# Swaps in a minibinder against a Flavobacterium threonine transporter

The target is a threonine transporter from Flavobacterium, or possibly one domain of it.

Target sequence: MMKNNAFNNSVDSGLRILCILNEFYPTGFDLQTLIYLDYIAIHSEDFGSELLSLHPNVPYRTGEIFVRRTSIKQGLDLYHAKGLIQISYQSDGLIYLASENSNHFIETLQEEYTVELLKRTNWLSKYLSGIDKNTLKNIIESQTEKINHEFKIGLLR

Starting binder: NPPSPFLQRMMAEARTLEDFKFGAAILVRQQNSPEAARAFLEKARSDPEFARYRPELEELLRAVQ

Predicted complex (target, then binder):
Amino acid sequence: MMKNNAFNNSVDSGLRILCILNEFYPTGFDLQTLIYLDYIAIHSEDFGSELLSLHPNVPYRTGEIFVRRTSIKQGLDLYHAKGLIQISYQSDGLIYLASENSNHFIETLQEEYTVELLKRTNWLSKYLSGIDKNTLKNIIESQTEKINHEFKIGLLR
Amino acid sequence: NPPSPFLQRMMAEARTLEDFKFGAAILVRQQNSPEAARAFLEKARSDPEFARYRPELEELLRAVQ
């Protein structure tokens, strides 16, 4: 069922990540944090938003978990190669952040899904702004602990 | 709406299958319409420089609806 996949999901996943990074510019995040933030943004209702979730809740399966992480990583690399995402090498790993040109690029996108996504990334920034760094990490880990566990060990059926 | 200057430059410099996929996908989102993406891909398909990608470009053209 993969032979008709003409467009790589990484273009769309990368765009979602770029929109998140642009909202937090110039703050950057590591890959694992971006996976969590992407999940929160598209499932906003589960985290107390008045904005309807953009994606339905689907139980994670081993294969789907790998596809999502892989698609996001490929999206980051793609948008980095295009100059829209920058990588900062820090003592605790790779940090991804939007380039200074990303906002102008995003503003030219008129498609309704992107418009609705930007409402969710704006909400996401406010959702997180009342939370210090240690608390944020604990909340993300506790809210997505099962997903992270499944992603690391790949043992769920 | 015309493509942004950034997107116009990327389209003019496109030479890999990844570039064609990226440009087409963004054009659909920018214009909420397949027309510019189709034109972009058809130009690439007709270019002898990109002959090696013709099967994949045909698949992309079928997917851009």

All structures and binding changes here are computed predictions, not experimental observations.

## Round 1: F22L+L60F

Binder F22, in helix 2, rests against target V11, L78, Y79 and K82; binder L60, in helix 4, meets target A6 and F7. According to the prediction, F22L+L60F binds far worse than the parent sequence. L22 reaches the same neighbours, F60 keeps only target F7, and binder E18 and A25 lose target L78 and V11, respectively. Leucine may underfill the ring's space, but either swap could be responsible.

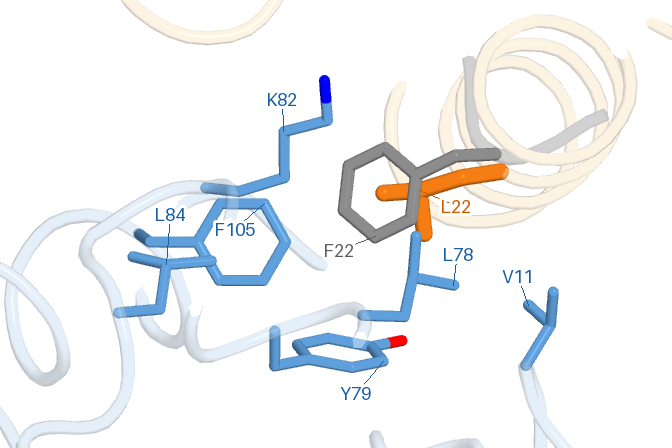
F22L beside target V11, L78, Y79 and K82, with the old side chain gray, the new one orange and target residues blue. Throughout, dashed lines are the polar contacts of just the one model drawn; the text counts only contacts that most of the models share.

## Round 2: V64I

Binder V64, in helix 4, touches target F7. V64I leaves the predicted hold on the target about as it was, so the parent sequence stays. Isoleucine meets the same ring, and its extra carbon apparently adds little.

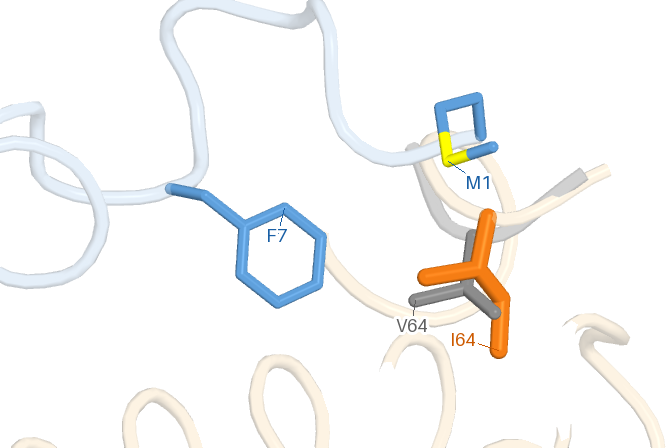
V64I near target M1 and F7.

## Round 3: F6R+F22L

Binder F6, in helix 1, lies against target L84 and F105, while binder F22 covers the patch around target Y79. It seems from the model that F6R+F22L binds far less strongly than the parent sequence. No reliable bound arrangement emerges. Removing both rings and adding a charge plausibly disrupts hydrophobic packing.

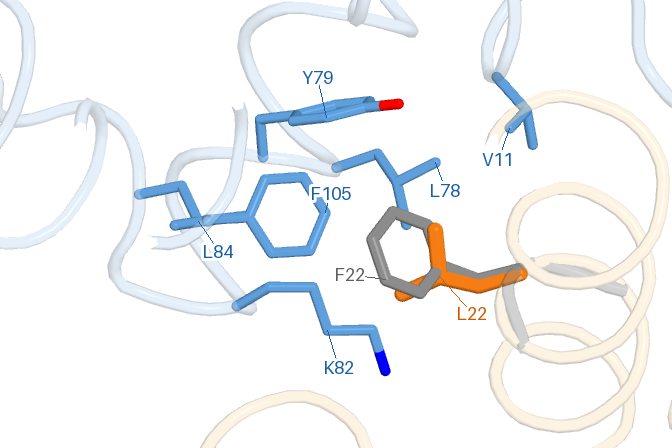
F22L overlaid on the earlier pose, among target V11, L78, Y79 and K82.

## Round 4: F6N

Asparagine replaces the binder ring facing target L84 and F105. Evaluated computationally, F6N hurts binding badly. The binder cannot be placed with confidence; a small polar amide is probably a poor partner for these nonpolar residues.

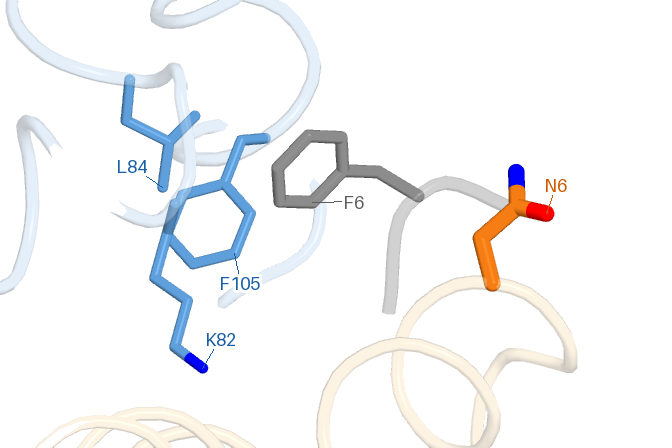
F6N overlaid on the earlier pose, beside target K82, L84 and F105.

## Round 5: I26R

Binder I26, in helix 2, contacts target F105. Introducing I26R sharply lowers predicted affinity. The complex becomes uncertain, likely because a long, charged side chain is costly to bury against an aromatic surface.

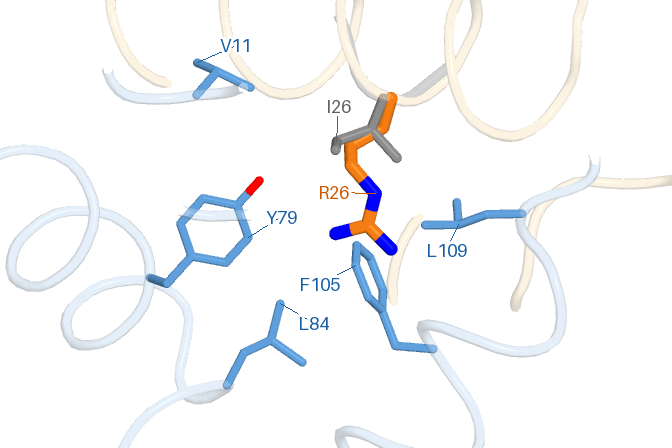
I26R overlaid on the earlier pose, near target V11, Y79 and F105.

## Round 6: F22Y+A24R

In helix 2, binder F22 meets target V11, L78, Y79 and K82, and binder A24 meets target F7. The F22Y+A24R variant is a drop, predicted to bind far worse. Its contacts cannot be assigned reliably. The added hydroxyl, the bulky arginine or both may disturb a close nonpolar fit.

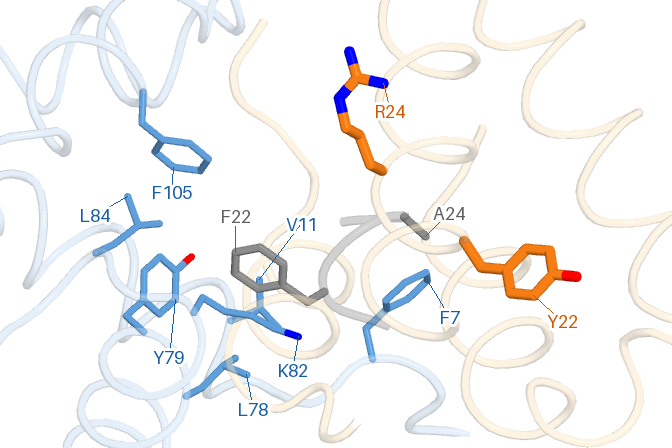
F22Y+A24R overlaid on the earlier pose, with target F7, V11, L78, Y79 and K82.

## Round 7: E18Y+L60I

Binder E18, in helix 2, leans on target L78, and binder L60 on target A6 and F7. The prediction has E18Y+L60I binding far worse than the parent sequence. There is no dependable pose to explain the loss or separate the swaps.

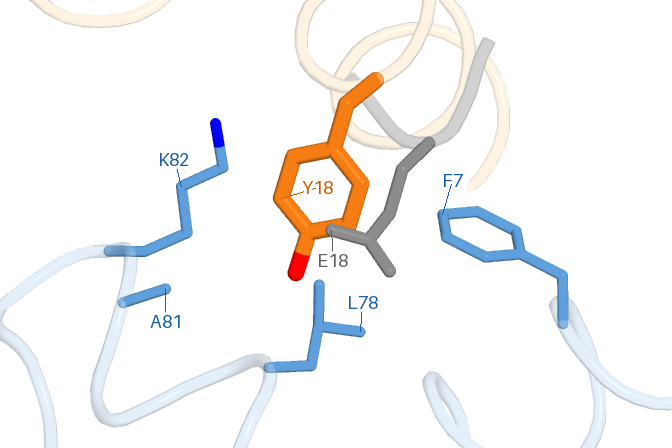
E18Y with target F7, L78, A81 and K82.

## Round 8: E59N

Binder E59, in helix 4, sits against target A6. E59N leaves the modelled grip looser than that of the parent sequence. N59 has no lasting target contact, and binder N32 loses target E111. The shorter reach or the missing charge may be the cause.

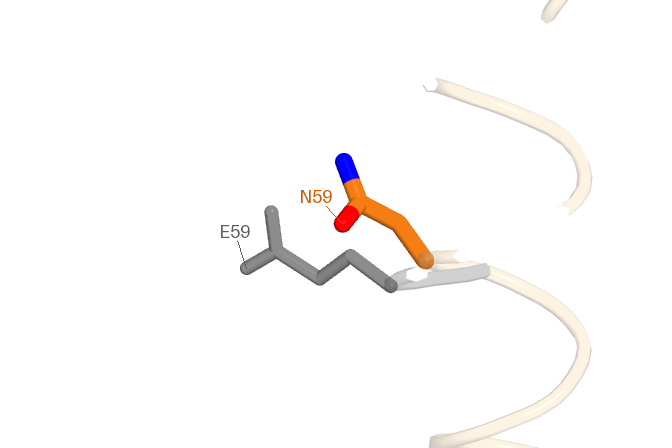
E59N with the old binder overlaid on the new pose and no target residue near enough to draw.

## Round 9: E18Y

Tyrosine replaces the binder glutamate beside target L78, this time alone. The variant seems, by computation, to bind far less strongly than the parent sequence. Its placement is again unresolved. This swap suffices for a loss like that in round 7, perhaps through added bulk or lost negative charge near target K82.

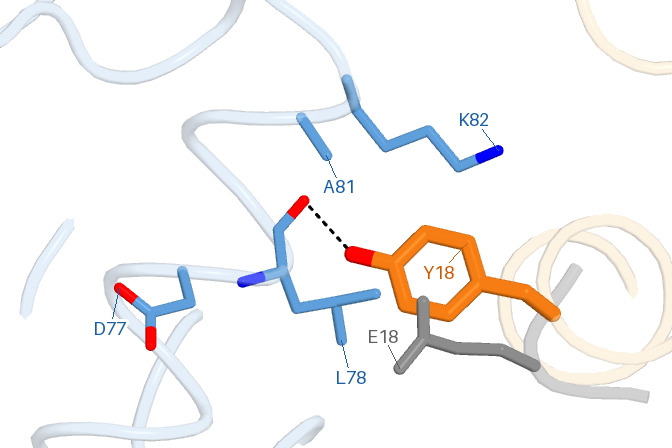
E18Y near target D77, L78, A81 and K82.

## Round 10: S4G+K21E

Binder S4, in a loop, touches target T108; binder K21, in helix 2, only grazes target A6 and F7. On evaluation, S4G+K21E helps predicted binding and becomes the parent sequence.

G4 has no steady partner, while E21 lies against target F7 and N8 and hydrogen-bonds to the N8 backbone. Binder F6 gains target N101, binder E18 forms a salt bridge with target K82, and binder R29 loses target L15. The new polar links may contribute, but neither swap can be credited alone.

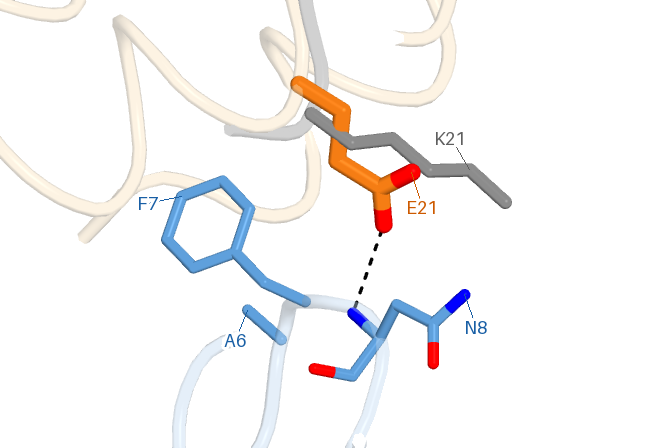
K21E beside target A6, F7 and N8.

## Round 11: Q30Y

Binder Q30, in helix 2, touches target T108 and L109 and hydrogen-bonds to the target backbone at T108 and Q110. Introducing Q30Y raises predicted affinity, and the swap is carried forward.

Y30 hydrogen-bonds to target D12, nestles against target L15 and L109, and keeps the Q110 backbone link. Binder R29 trades its packing and backbone bonds around target Q110 and E111 for packing against target F7 and D12. Tyrosine probably suits this mixed site by offering a ring to the leucines and a hydroxyl to the acid.

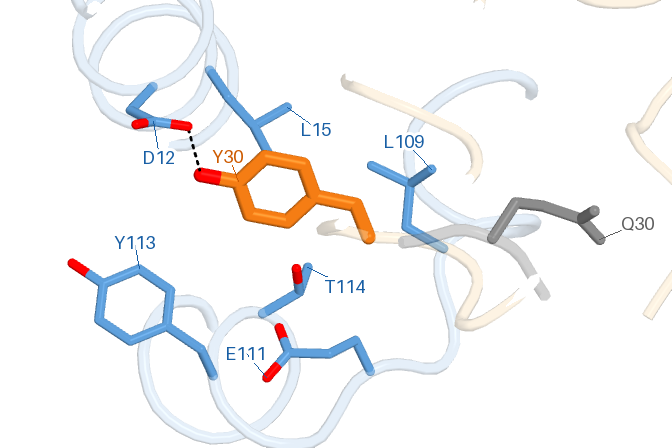
Q30Y with the old binder overlaid on the new pose, among target D12, L15 and L109.

## Round 12: F22Y

This swap adds a hydroxyl to the binder ring lying on target V11, L78, Y79 and K82. The F22Y variant is one to drop, with weaker computed binding. Y22 keeps those neighbours, but binder R29 loses target F7, and binder E59 and L60 lose target A6. Accommodating the hydroxyl may nudge the binder out of its fit.

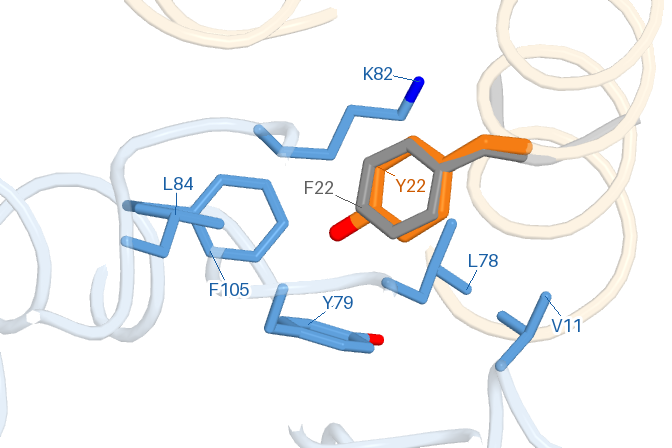
F22Y among target V11, L78, Y79 and K82.

## Round 13: E21K

Binder E21, which touches target F7 and N8 and bonds to the N8 backbone, returns to lysine. According to the prediction, E21K binds about as well as the parent sequence, which keeps E21. K21 merely brushes target A6 and F7. The glutamate's contacts therefore look dispensable here. S4G may have mattered in round 10, although Q30Y has since changed the background.

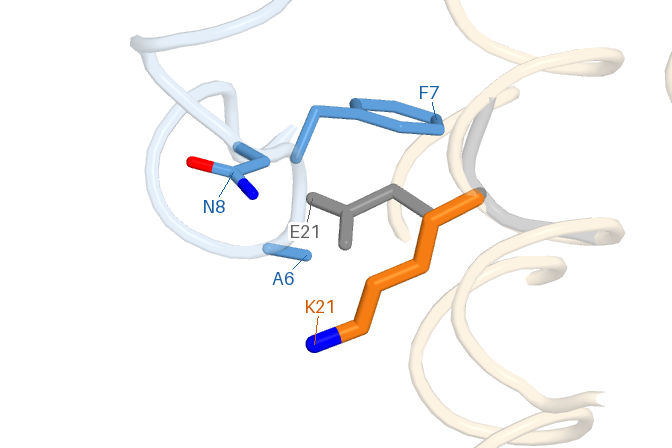
E21K beside target A6, F7 and N8.

## Round 14: Y30H

Binder Y30 bonds to target D12 and rests on target L15 and L109. Y30H leaves the predicted hold looser. H30 retains these contacts and adds hydrogen bonds to target T114 and the E111 backbone, while binder R29 stops packing against target D12. The contacts do not readily explain the loss; the smaller, more polar ring may cover the leucines less well.

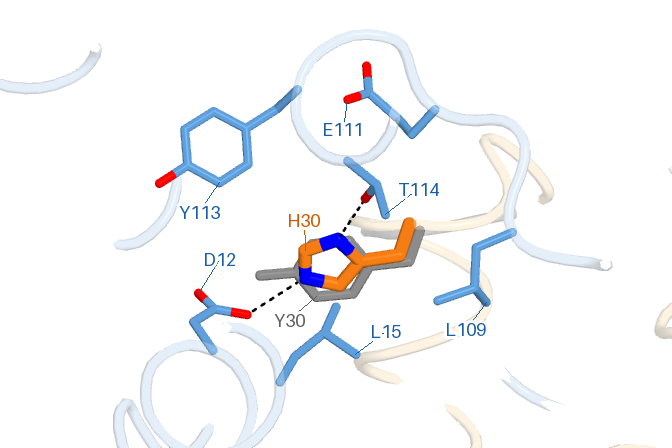
Y30H among target D12, L15, L109, E111 and T114.

## Round 15: E21M+Q31G

Binder E21 meets target F7 and N8; binder Q31, in helix 2, touches target L109 and bonds to the target T108 backbone. E21M+Q31G appears in the model to bind about as strongly as the parent sequence and is not adopted. M21 contacts target N4 and F7, G31 has no stable contact, and the binder shifts, taking its A24 and A25 off target F7. Why these losses cost so little is unclear.

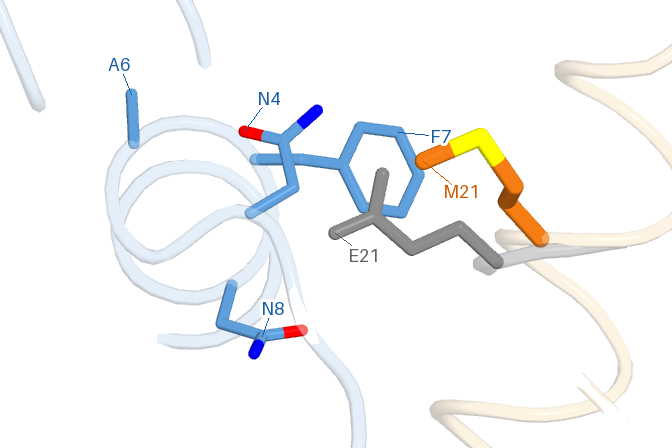
E21M near target N4, A6, F7 and N8.

## Round 16: D19N+Y30N

Binder D19, in helix 2, forms a salt bridge with target K82, and binder Y30 engages target D12, L15 and L109. When evaluated, D19N+Y30N severely hurts predicted binding. No trustworthy complex results. Losing the charge pair, the ring's packing or both could account for it.

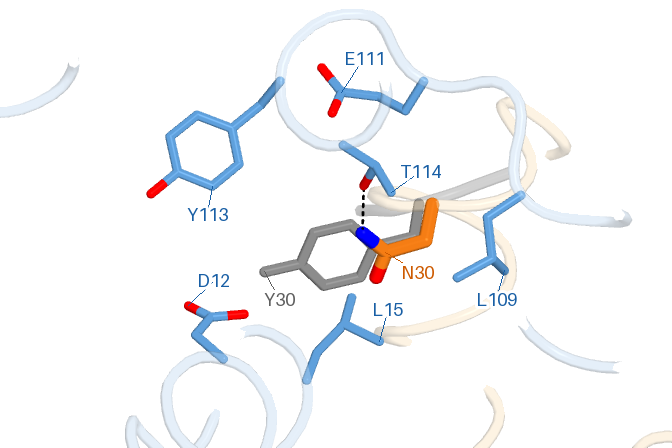
Y30N with target D12, L15 and L109.

## Round 17: A25E+R29I

In helix 2, binder A25 fits against target F7 and V11, while binder R29 touches target F7 and salt-bridges to target D12. Introducing A25E+R29I greatly lowers computed affinity. E25 keeps alanine's neighbours but brings negative charge close to target D12, and I29 only skims target M2 and E111. Exchanging attraction for repulsion is a likely cause, with each swap's share unknown.

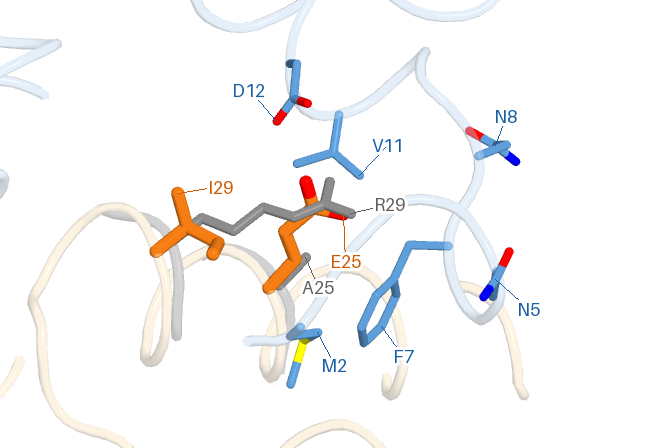
A25E+R29I near target M2, F7, V11 and D12.

## Round 18: L60M

Binder L60 contacts target A6 and F7. The L60M variant brings no clear predicted gain or loss, and the parent sequence stands. M60 makes no persistent contact, binder E21 loses target N8, and binder N32 gains a backbone hydrogen bond with target E111. The leucine's contacts may be minor, or their loss offset.

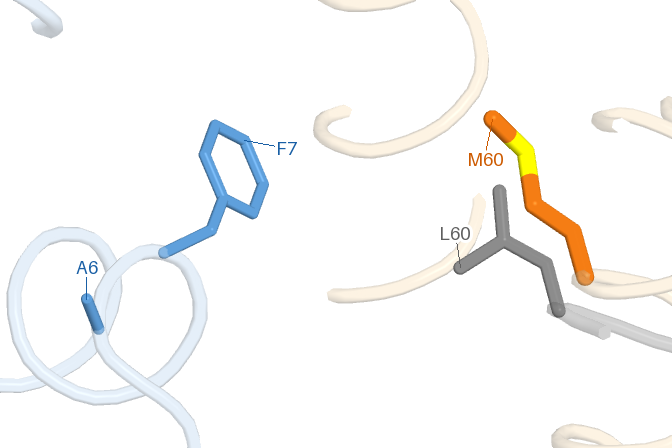
L60M beside target A6 and F7.

## Round 19: Q31L

Binder Q31 touches target L109 and hydrogen-bonds to the target T108 backbone. According to the prediction, Q31L binds better than the parent sequence, and it is kept. L31 gives up the bond but stays against target L109. Binder M10 loses target K82, and binder Y30 loses its backbone link to target Q110. Burying leucine against leucine plausibly outweighs these losses.

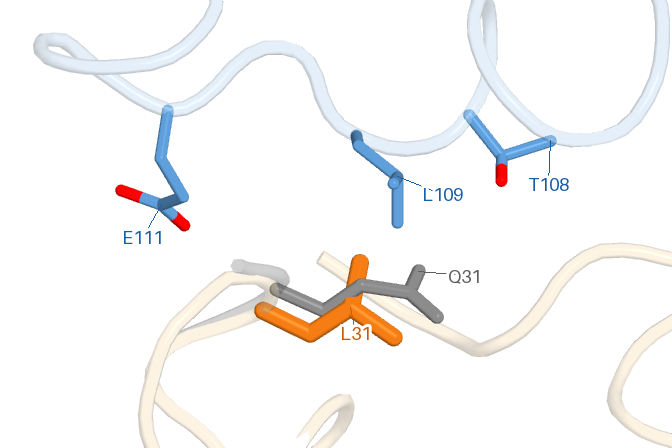
Q31L beside target T108, L109 and E111.

## S4G+K21E+Q30Y+Q31L: what this target wants

The best design carries these four swaps. It is predicted to bind far better than the starting binder, with a confidently modelled interface.

Final binder: NPPGPFLQRMMAEARTLEDFEFGAAILVRYLNSPEAARAFLEKARSDPEFARYRPELEELLRAVQ

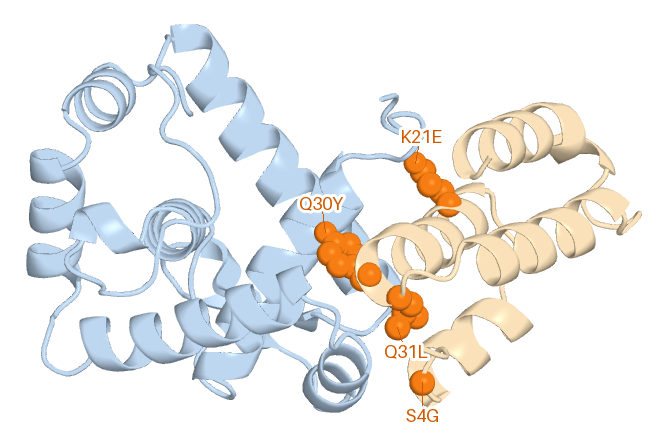
The final complex, with the target pale blue, the binder pale orange and side chains changed from the start as orange spheres.

The predictions favor a hydrophobic core, with binder F6 against target L84 and F105, binder F22 against target L78, Y79 and K82, and binder I26 against target V11 and F105. Polar replacements here weaken predicted binding, even the single hydroxyl of F22Y. Binder A24 and A25 sit against target F7, though their large, charged replacements fare poorly only in paired swaps, having never been tried alone.

Around that core, the predictions favor complementary charges: binder E18 and D19 facing target K82, and binder R29 facing target D12. They argue against tyrosine at binder position 18 and, less directly, against neutralizing D19 or R29 or placing an acid near target D12.

At the end of binder helix 2, the model prefers tyrosine at 30, pairing a hydrogen bond to target D12 with packing against target L15, and leucine at 31 against target L109. Binder positions 21, 60 and 64 tolerate some substitution, while E59 does better than asparagine. Overall, the predictions favor well-fitted nonpolar side chains bordered by matching charges over simply adding hydrogen bonds.